Q: The target is the Peptidase M15A C-terminal domain-containing protein from Vibrio.

Target sequence: MTRNSQLIEKLINWHKQIHPDYCGSNTPSADSKSQLDDLVFHILKPLEEQFNEVIISYGFNSSELNRYVQRVNPRDTGPREDQHAASELNLAGNRICIRDGAACDLWVKGFEHKMHLVAKFITEHLPFDRLYYYGNDRPIHISFGPEHSRYIQYRRTRTDGKRVLGKVIKLAEASDYFASLD

Starting minibinder: MTDRERLLDLYRRFRSAGDPFAQKQARLMLEQMEYYGGDPPPERLRRMVSAYASALDALLRRQR

Structure prediction before any mutation:
Amino acid sequence: MTRNSQLIEKLINWHKQIHPDYCGSNTPSADSKSQLDDLVFHILKPLEEQFNEVIISYGFNSSELNRYVQRVNPRDTGPREDQHAASELNLAGNRICIRDGAACDLWVKGFEHKMHLVAKFITEHLPFDRLYYYGNDRPIHISFGPEHSRYIQYRRTRTDGKRVLGKVIKLAEASDYFASLD
Amino acid sequence: MTDRERLLDLYRRFRSAGDPFAQKQARLMLEQMEYYGGDPPPERLRRMVSAYASALDALLRRQR
Repeated sequence: MTRNSQLIEKLINWHKQIHPDYCGSNTPSADSKSQLDDLVFHILKPLEEQFNEVIISYGFNSSELNRYVQRVNPRDTGPREDQHAASELNLAGNRICIRDGAACDLWVKGFEHKMHLVAKFITEHLPFDRLYYYGNDRPIHISFGPEHSRYIQYRRTRTDGKRVLGKVIKLAEASDYFASLD
Repeated sequence: MTDRERLLDLYRRFRSAGDPFAQKQARLMLEQMEYYGGDPPPERLRRMVSAYASALDALLRRQR
């Protein structure tokens, strides 16, 4: 199995440990698979070449998995723009996520308390779409899509699990911002 | 200029940059081409050009 295929498998199978009671499939459509391939080639593989093994904490949501997660843990479903559902369609035939591209939440092995270094590298080098940063000891949300917006936002998770949206970090300031978090 | 020609130009620019990250990008471009059997569909080539052009832009900004 190629490394690209292994990363795709991680993006699809992330739910097996987090949602062990989910019995459905999580197979991406052809369009979503194409977006996942792009996320792998332009984000995940460069990260593994620079740092270490990428670990997916939240990955791709098919329409079925999205409905399951909505039912059992609504806070664990993203808003319409956060791209975990890629190009998937709901039962009415409408896009679940209105923004093209694919996303995942990730760690890098050995950097579990130094995620600012991973974020810094991403903002300096990679053609990412959106990055949500939750702290040095939290996974990073990262997306890749045709807009390549390089949008960066700090977010905080309260002790009760609720996410609080914070500062939007200008790309020109991102390198210094993440360096300051040493 | 075709998307294939643009991608080849981007590859050459990464190879000539003398930067370790640029060498990694050049290797990834070859790997991605191989993933699609050396002949990605036109829409795929367009997306590859867009992505690698964006990566090259980031590299050039850092070297300034």

A: Every structure and binding outcome here is predicted, and none is measured.

Q: What does Q25S do in the binder's second helix?

A: Binder Q25 only grazes target P46. With serine, the variant is far less likely to bind, by the model, so the starting design stays. No reliable pose emerges. The position may need a longer side chain, though so faint a contact hardly explains the loss.

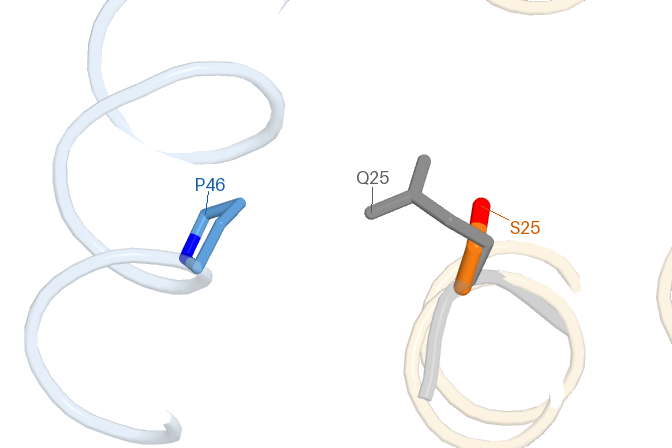
Q25S is overlaid on the earlier pose near target P46, with the old side chain gray, the new one orange and the target blue. Here and below, any dashes link polar atoms that lie close in one sampled model; some don't hold up in repeat predictions, and the text doesn't count them.

Q: What about Q25R, together with S50D in the third helix?

A: Binder Q25 brushes target P46, and binder S50 brushes target H148. Predicted affinity rises sharply, making this the best design so far. R25 lightly touches target H42, P46, H125 and L126, while D50 stays near H148. Binder R62 gains hydrogen bonds to target H125 and the E124 backbone, and binder K24 loses its bond to target Q50. Arginine's reach may help seat the binder, but neither mutation can be credited alone.

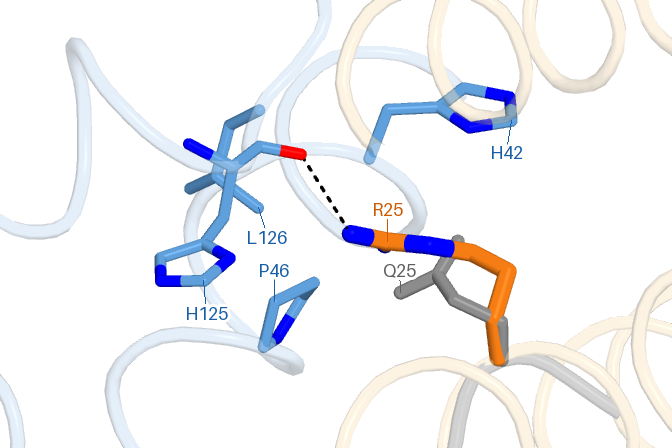
Q25R is shown with target H42, P46, H125 and L126.

Q: How does Y35K fare in the second helix?

A: Binder Y35 hydrogen-bonds to target K33 and D37 and rests against D37 and F41. Computed binding goes down steeply, and the tyrosine is kept. The variant has no dependable pose. Lysine probably cannot replace a ring that packs while its hydroxyl makes hydrogen bonds, and target K33 may repel its charge.

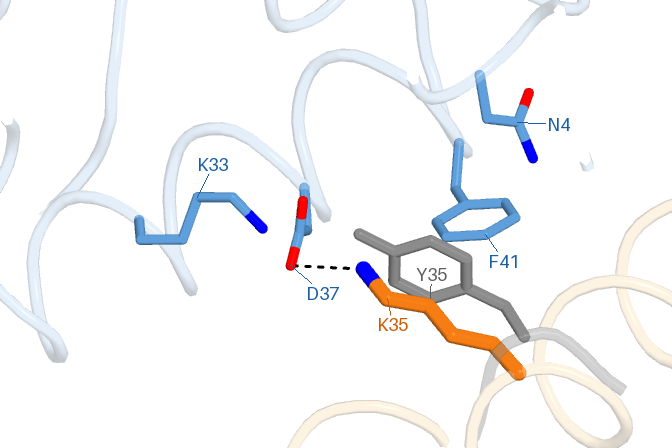
Y35K is shown with target N4, K33, D37 and F41.

Q: And A51Q, in the third helix?

A: Binder A51 sits against target H42 and F144. The variant is a much poorer predicted binder and is set aside. Glutamine keeps that packing and adds hydrogen bonds to target D38 and H42. However, binder R47 loses its salt bridge to target D38, and binder L28 and A58 lose their packing against target F41 and H125, respectively. The larger side chain likely wedges the surfaces apart, costing more than its new bonds return.

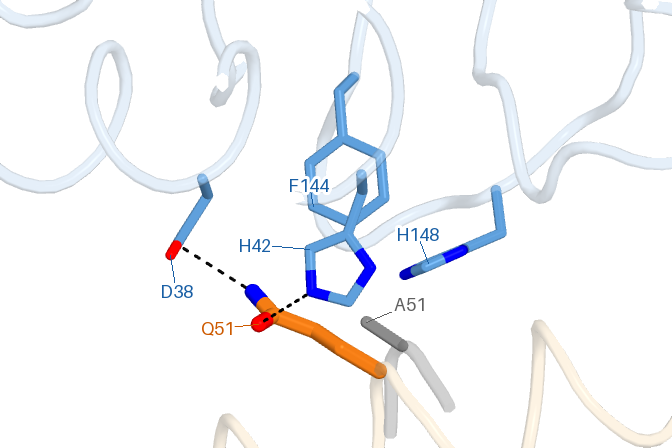
A51Q is shown with target D38, H42, F144 and H148.

Q: What happens a helical turn along, with S54V?

A: Binder S54 lies against target H148 and hydrogen-bonds to target R150 through both backbone and side chain. The modelled interface improves, and V54 joins the best design so far. Valine trades those bonds for packing against target P127, H148 and R150. Binder R44 loses its hydrogen bond to target S34, and binder A55 eases off target P127. A compact nonpolar group plausibly suits this patch of loops, though the balance of the trade may depend on the surrounding binder residues.

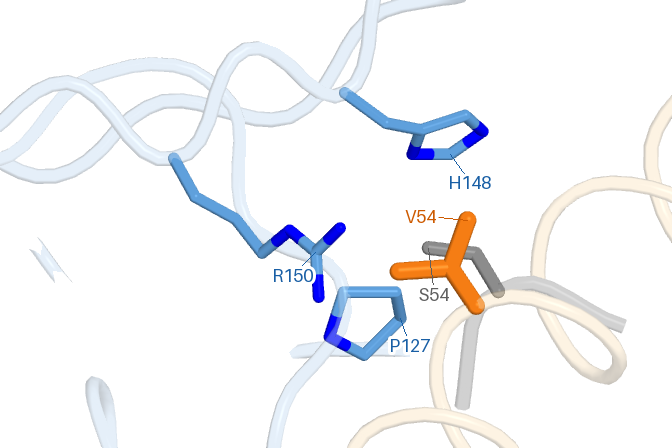
S54V is shown with target P127, H148 and R150.

Q: What does A55I do next door?

A: Binder A55 now only skims target H125 and P127. Predicted affinity falls, so alanine stays. Isoleucine packs against target P127, as does binder A51, and binder Q32 and R44 gain hydrogen bonds to target H42 and S34, respectively. These gains do not explain the decline, although a bulky, branched residue may strain the fit here.

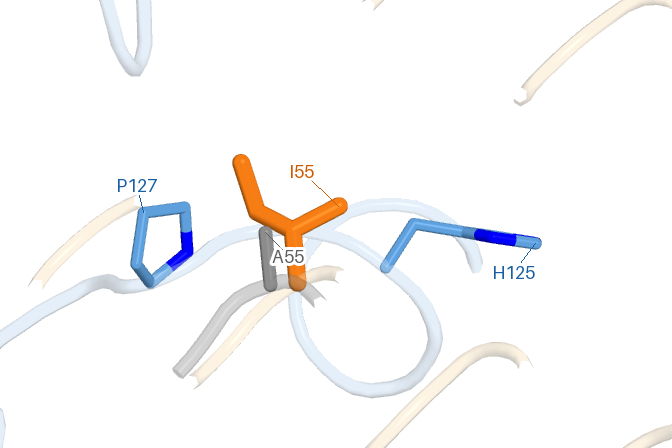
A55I is shown with target H125 and P127.

Q: How do Q32G and V54M behave together?

A: Binder Q32, in the second helix, leans on target F41, while binder V54 meets target P127, H148 and R150. The modelled interface deteriorates badly, and neither mutation is kept. The binder cannot be placed with confidence. Glycine removes a packing side chain and may loosen the helix, while methionine may be too long for its site. Either could be responsible.

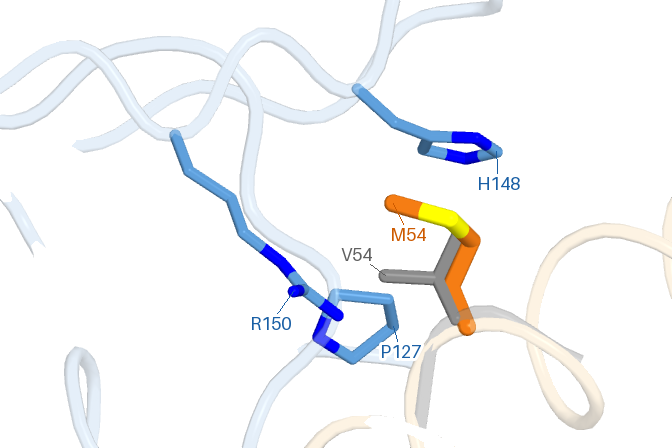
V54M is shown with target P127, H148 and R150.

Q: What is the effect of D57P?

A: Binder D57, in the third helix, forms a salt bridge with target R150. The variant is less likely to bind, by the model, and is dropped. Proline makes no lasting target contact, though binder R44 regains its hydrogen bond to target S34. The lost bridge may contribute, but proline also lacks the backbone hydrogen a helix relies on, so distortion is a likely cause.

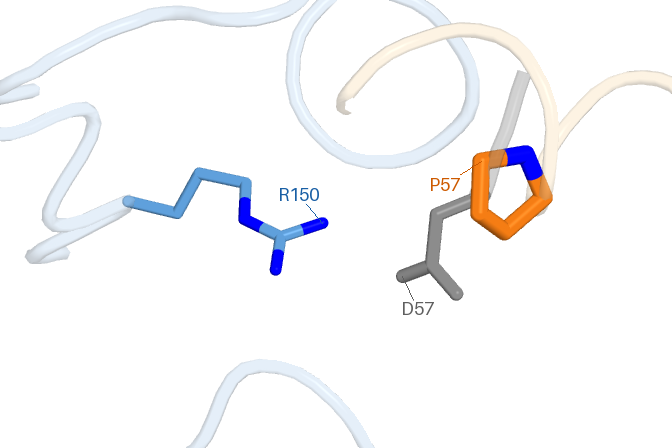
D57P is shown with target R150.

Q: And A53E, in the same helix?

A: Binder A53 has no consistent contact with the target. Computed binding goes up, and this becomes the best design so far. Glutamate makes no steady contact either. Elsewhere, binder F21 gains packing against target P46, binder R25 hydrogen-bonds to the target H125 backbone, and binder R44 bonds to target S34. The benefit seems indirect, perhaps through the helix's charge or positioning.

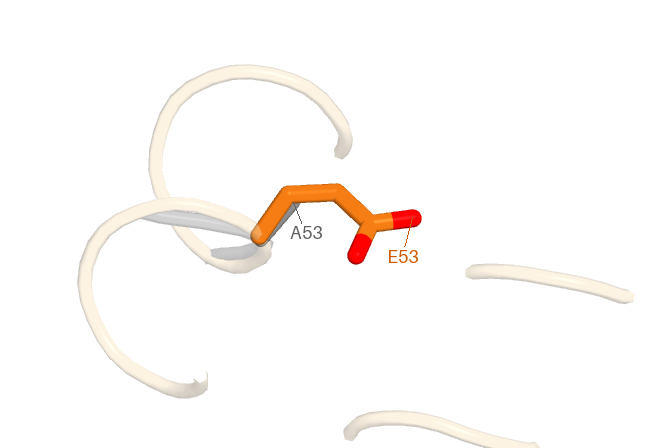
A53E is shown, with no target residue close enough to draw.

Q: What if V54S now restores the serine?

A: Binder V54 still nestles against target P127, H148 and R150. Predicted affinity is about unchanged, and valine is retained. Serine touches H148 and recovers its hydrogen bonds to R150. Binder A55 packs against target P127 again, while binder D57 loses its bridge to R150. With E53 in the binder, the polar and nonpolar arrangements appear comparable, so valine's earlier advantage probably depends on context.

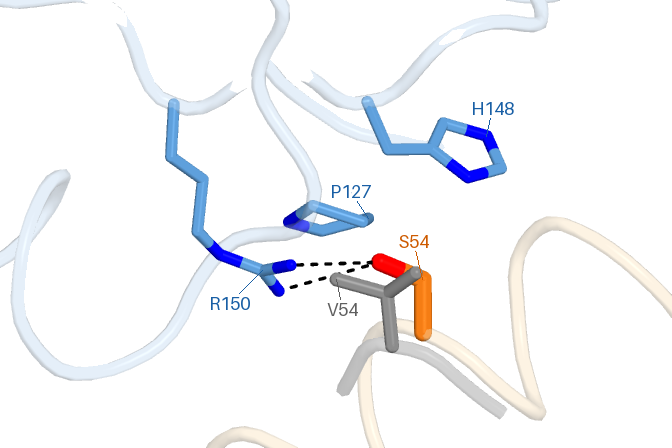
V54S is shown with target P127, H148 and R150.

Q: What comes of pairing K24G with Y35Q in the second helix?

A: Binder K24 lies along target E49 and hydrogen-bonds to its backbone, and binder Y35 engages target K33, D37 and F41. This is a far poorer predicted binder, so both mutations are discarded. Glycine scarcely reaches E49, and glutamine keeps only the F41 packing. Binder E31 gains contact with F41, but binder F21, R25 and R47 lose contacts with target P46, H125 and S34, respectively. Losing the tyrosine may hurt, as Y35K suggests, but glycine could also weaken the helix.

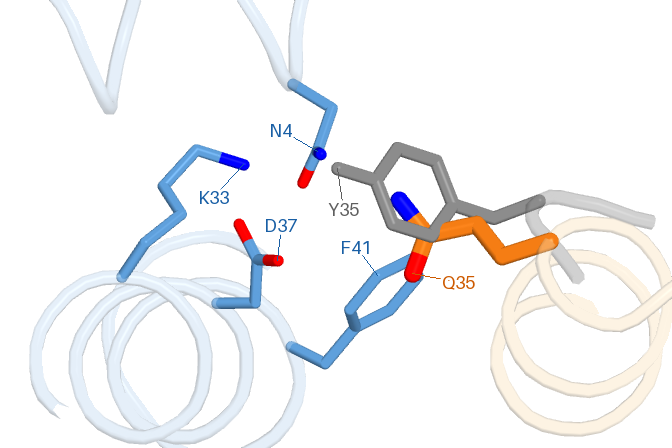
Y35Q is shown with target N4, K33, D37 and F41.

Q: How does R25M compare?

A: Binder R25 hydrogen-bonds to the backbone of target H125. Computed binding holds roughly level, and arginine stays. Methionine just brushes target H125 and L126, while binder Q32 gains a hydrogen bond to target H42. Given the result with serine, length may matter more here than positive charge.

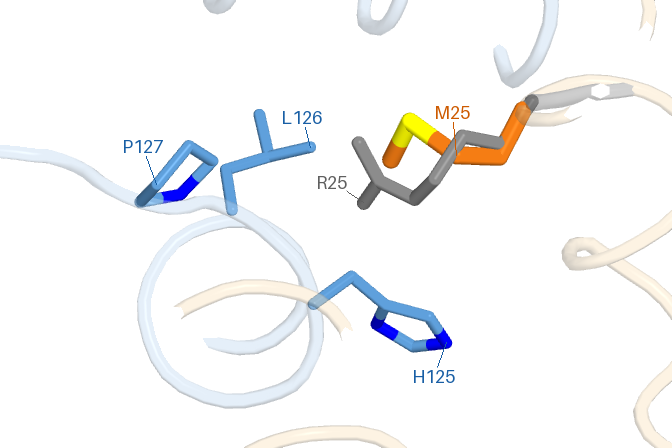
R25M is shown with target H125, L126 and P127.

Q: What about A55N?

A: Binder A55 is in only light contact with target H125 and P127. The modelled interface deteriorates, and the mutation is not kept. Asparagine hydrogen-bonds to the target H125 backbone, while binder R25 gives up that bond and takes over from binder R27 in bridging to target E49. Binder F21 loses target P46, although binder L28 and Q32 gain contacts with target F41 and H42. The new bond seems to displace an existing one. Together with A55I, this suggests the position prefers a small residue.

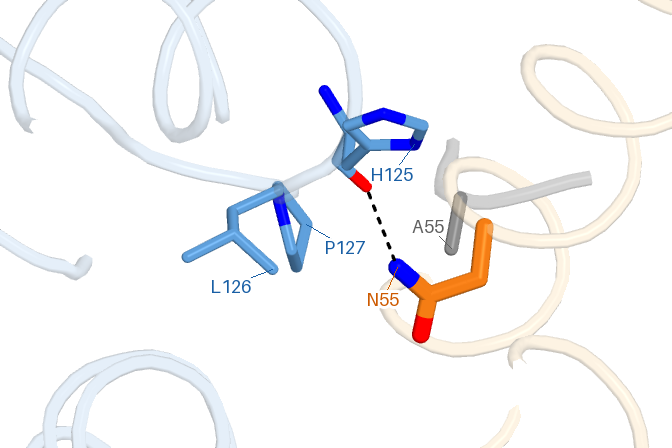
A55N is shown with target H125, L126 and P127.

Q: What do A51S and Y52H do in combination?

A: Both binder residues press against target H42, and A51 also meets target F144. Predicted affinity falls steeply, leaving the best design so far as it is. No trustworthy pose is found. Added polarity and a smaller ring may spoil the close packing around H42, but the two effects cannot be separated.

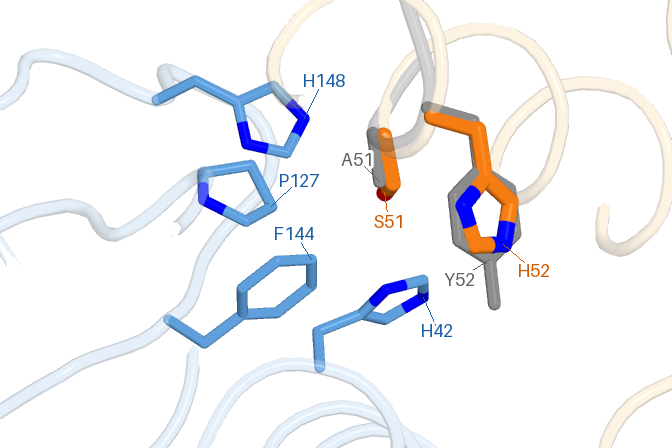
A51S and Y52H are overlaid on the earlier pose with target H42, P127, F144 and H148.

Q: And R47V, earlier in the third helix?

A: Binder R47 hydrogen-bonds to target S34 and forms a salt bridge with target D38. The variant is about as likely to bind, by the model, and is not adopted. Valine instead packs against target F144. Binder Q32 gains a bond to target H42 and binder A51 reaches target P127, while binder R44 loses its bond to S34. Binder R61 also no longer sits near the like charge of target R150. New packing and less repulsion may offset the lost polar contacts.

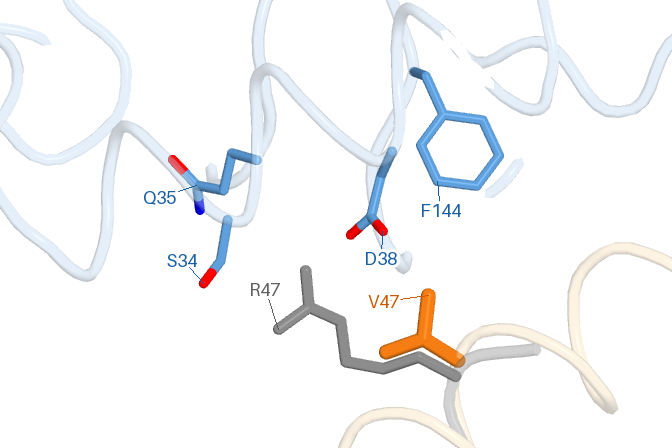
R47V is shown with target S34, Q35, D38 and F144.

Q: How does D50T with R61W turn out?

A: In the third helix, binder D50 grazes target H148, and binder R61 lies near the positive target R150. Computed binding goes down a long way, and neither mutation is carried forward. Threonine lightly touches target P146 and H148, and tryptophan hardly reaches target A172. Binder F21 loses its packing against target P46 and L126. The binder may shift because it loses the aspartate, gains a large ring with little to rest on, or both.

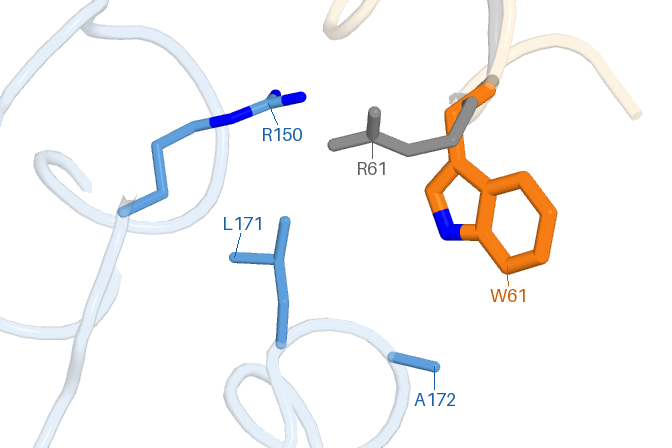
R61W is shown with target R150, L171 and A172.

Q: Which design is best overall?

A: It carries Q25R, S50D, A53E and S54V. It is a far better predicted binder than the starting design, and its interface is modelled with confidence.

Final sequence: MTDRERLLDLYRRFRSAGDPFAQKRARLMLEQMEYYGGDPPPERLRRMVDAYEVALDALLRRQR

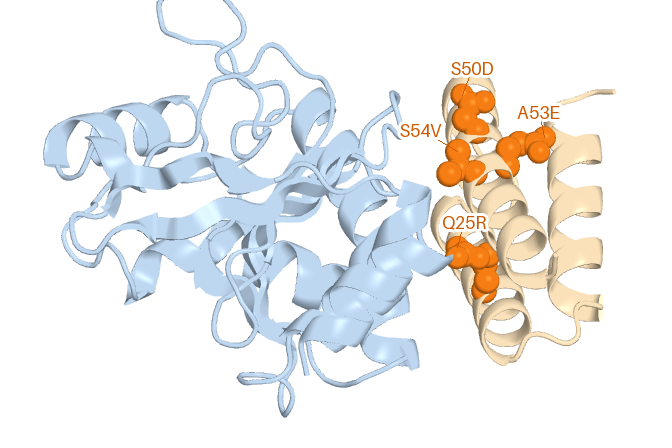
The final complex shows the target in pale blue and the binder in pale orange, with side chains that differ from the start as orange spheres.

Q: What does this target want from a binder?

A: The predictions favor two helices that combine close packing with polar contacts. On the binder's second helix, aromatic F21 covers target P46, F121, H125 and L126, nonpolar L28 meets target K45 and P46, and Q32 rests on target F41. Binder R27 and E31 pair with the opposite charges of target E49 and K45. None of those binder residues is varied alone. Binder position 35 favors tyrosine, which packs and hydrogen-bonds around target K33, D37 and F41, and position 25 favors a long side chain such as arginine or methionine.

On the third helix, the predictions favor small alanines at 51 and 55, with Y52 against target H42 and either valine or serine at 54. Binder R44 and D57 form salt bridges with target D38 and R150, and binder R62 holds target E124 and H125. Binder position 47 accepts arginine or valine. Glutamate at 53 appears to help indirectly, while the contribution of D50 is unresolved.

The predictions argue against enlarging binder positions 51 or 55, shortening 25 to serine, replacing Y35 or putting proline in a helix. Helical glycines are also suspect, though they appear only in paired mutations. An added hydrogen bond is no sure gain in predicted affinity when neighboring contacts are lost to make it.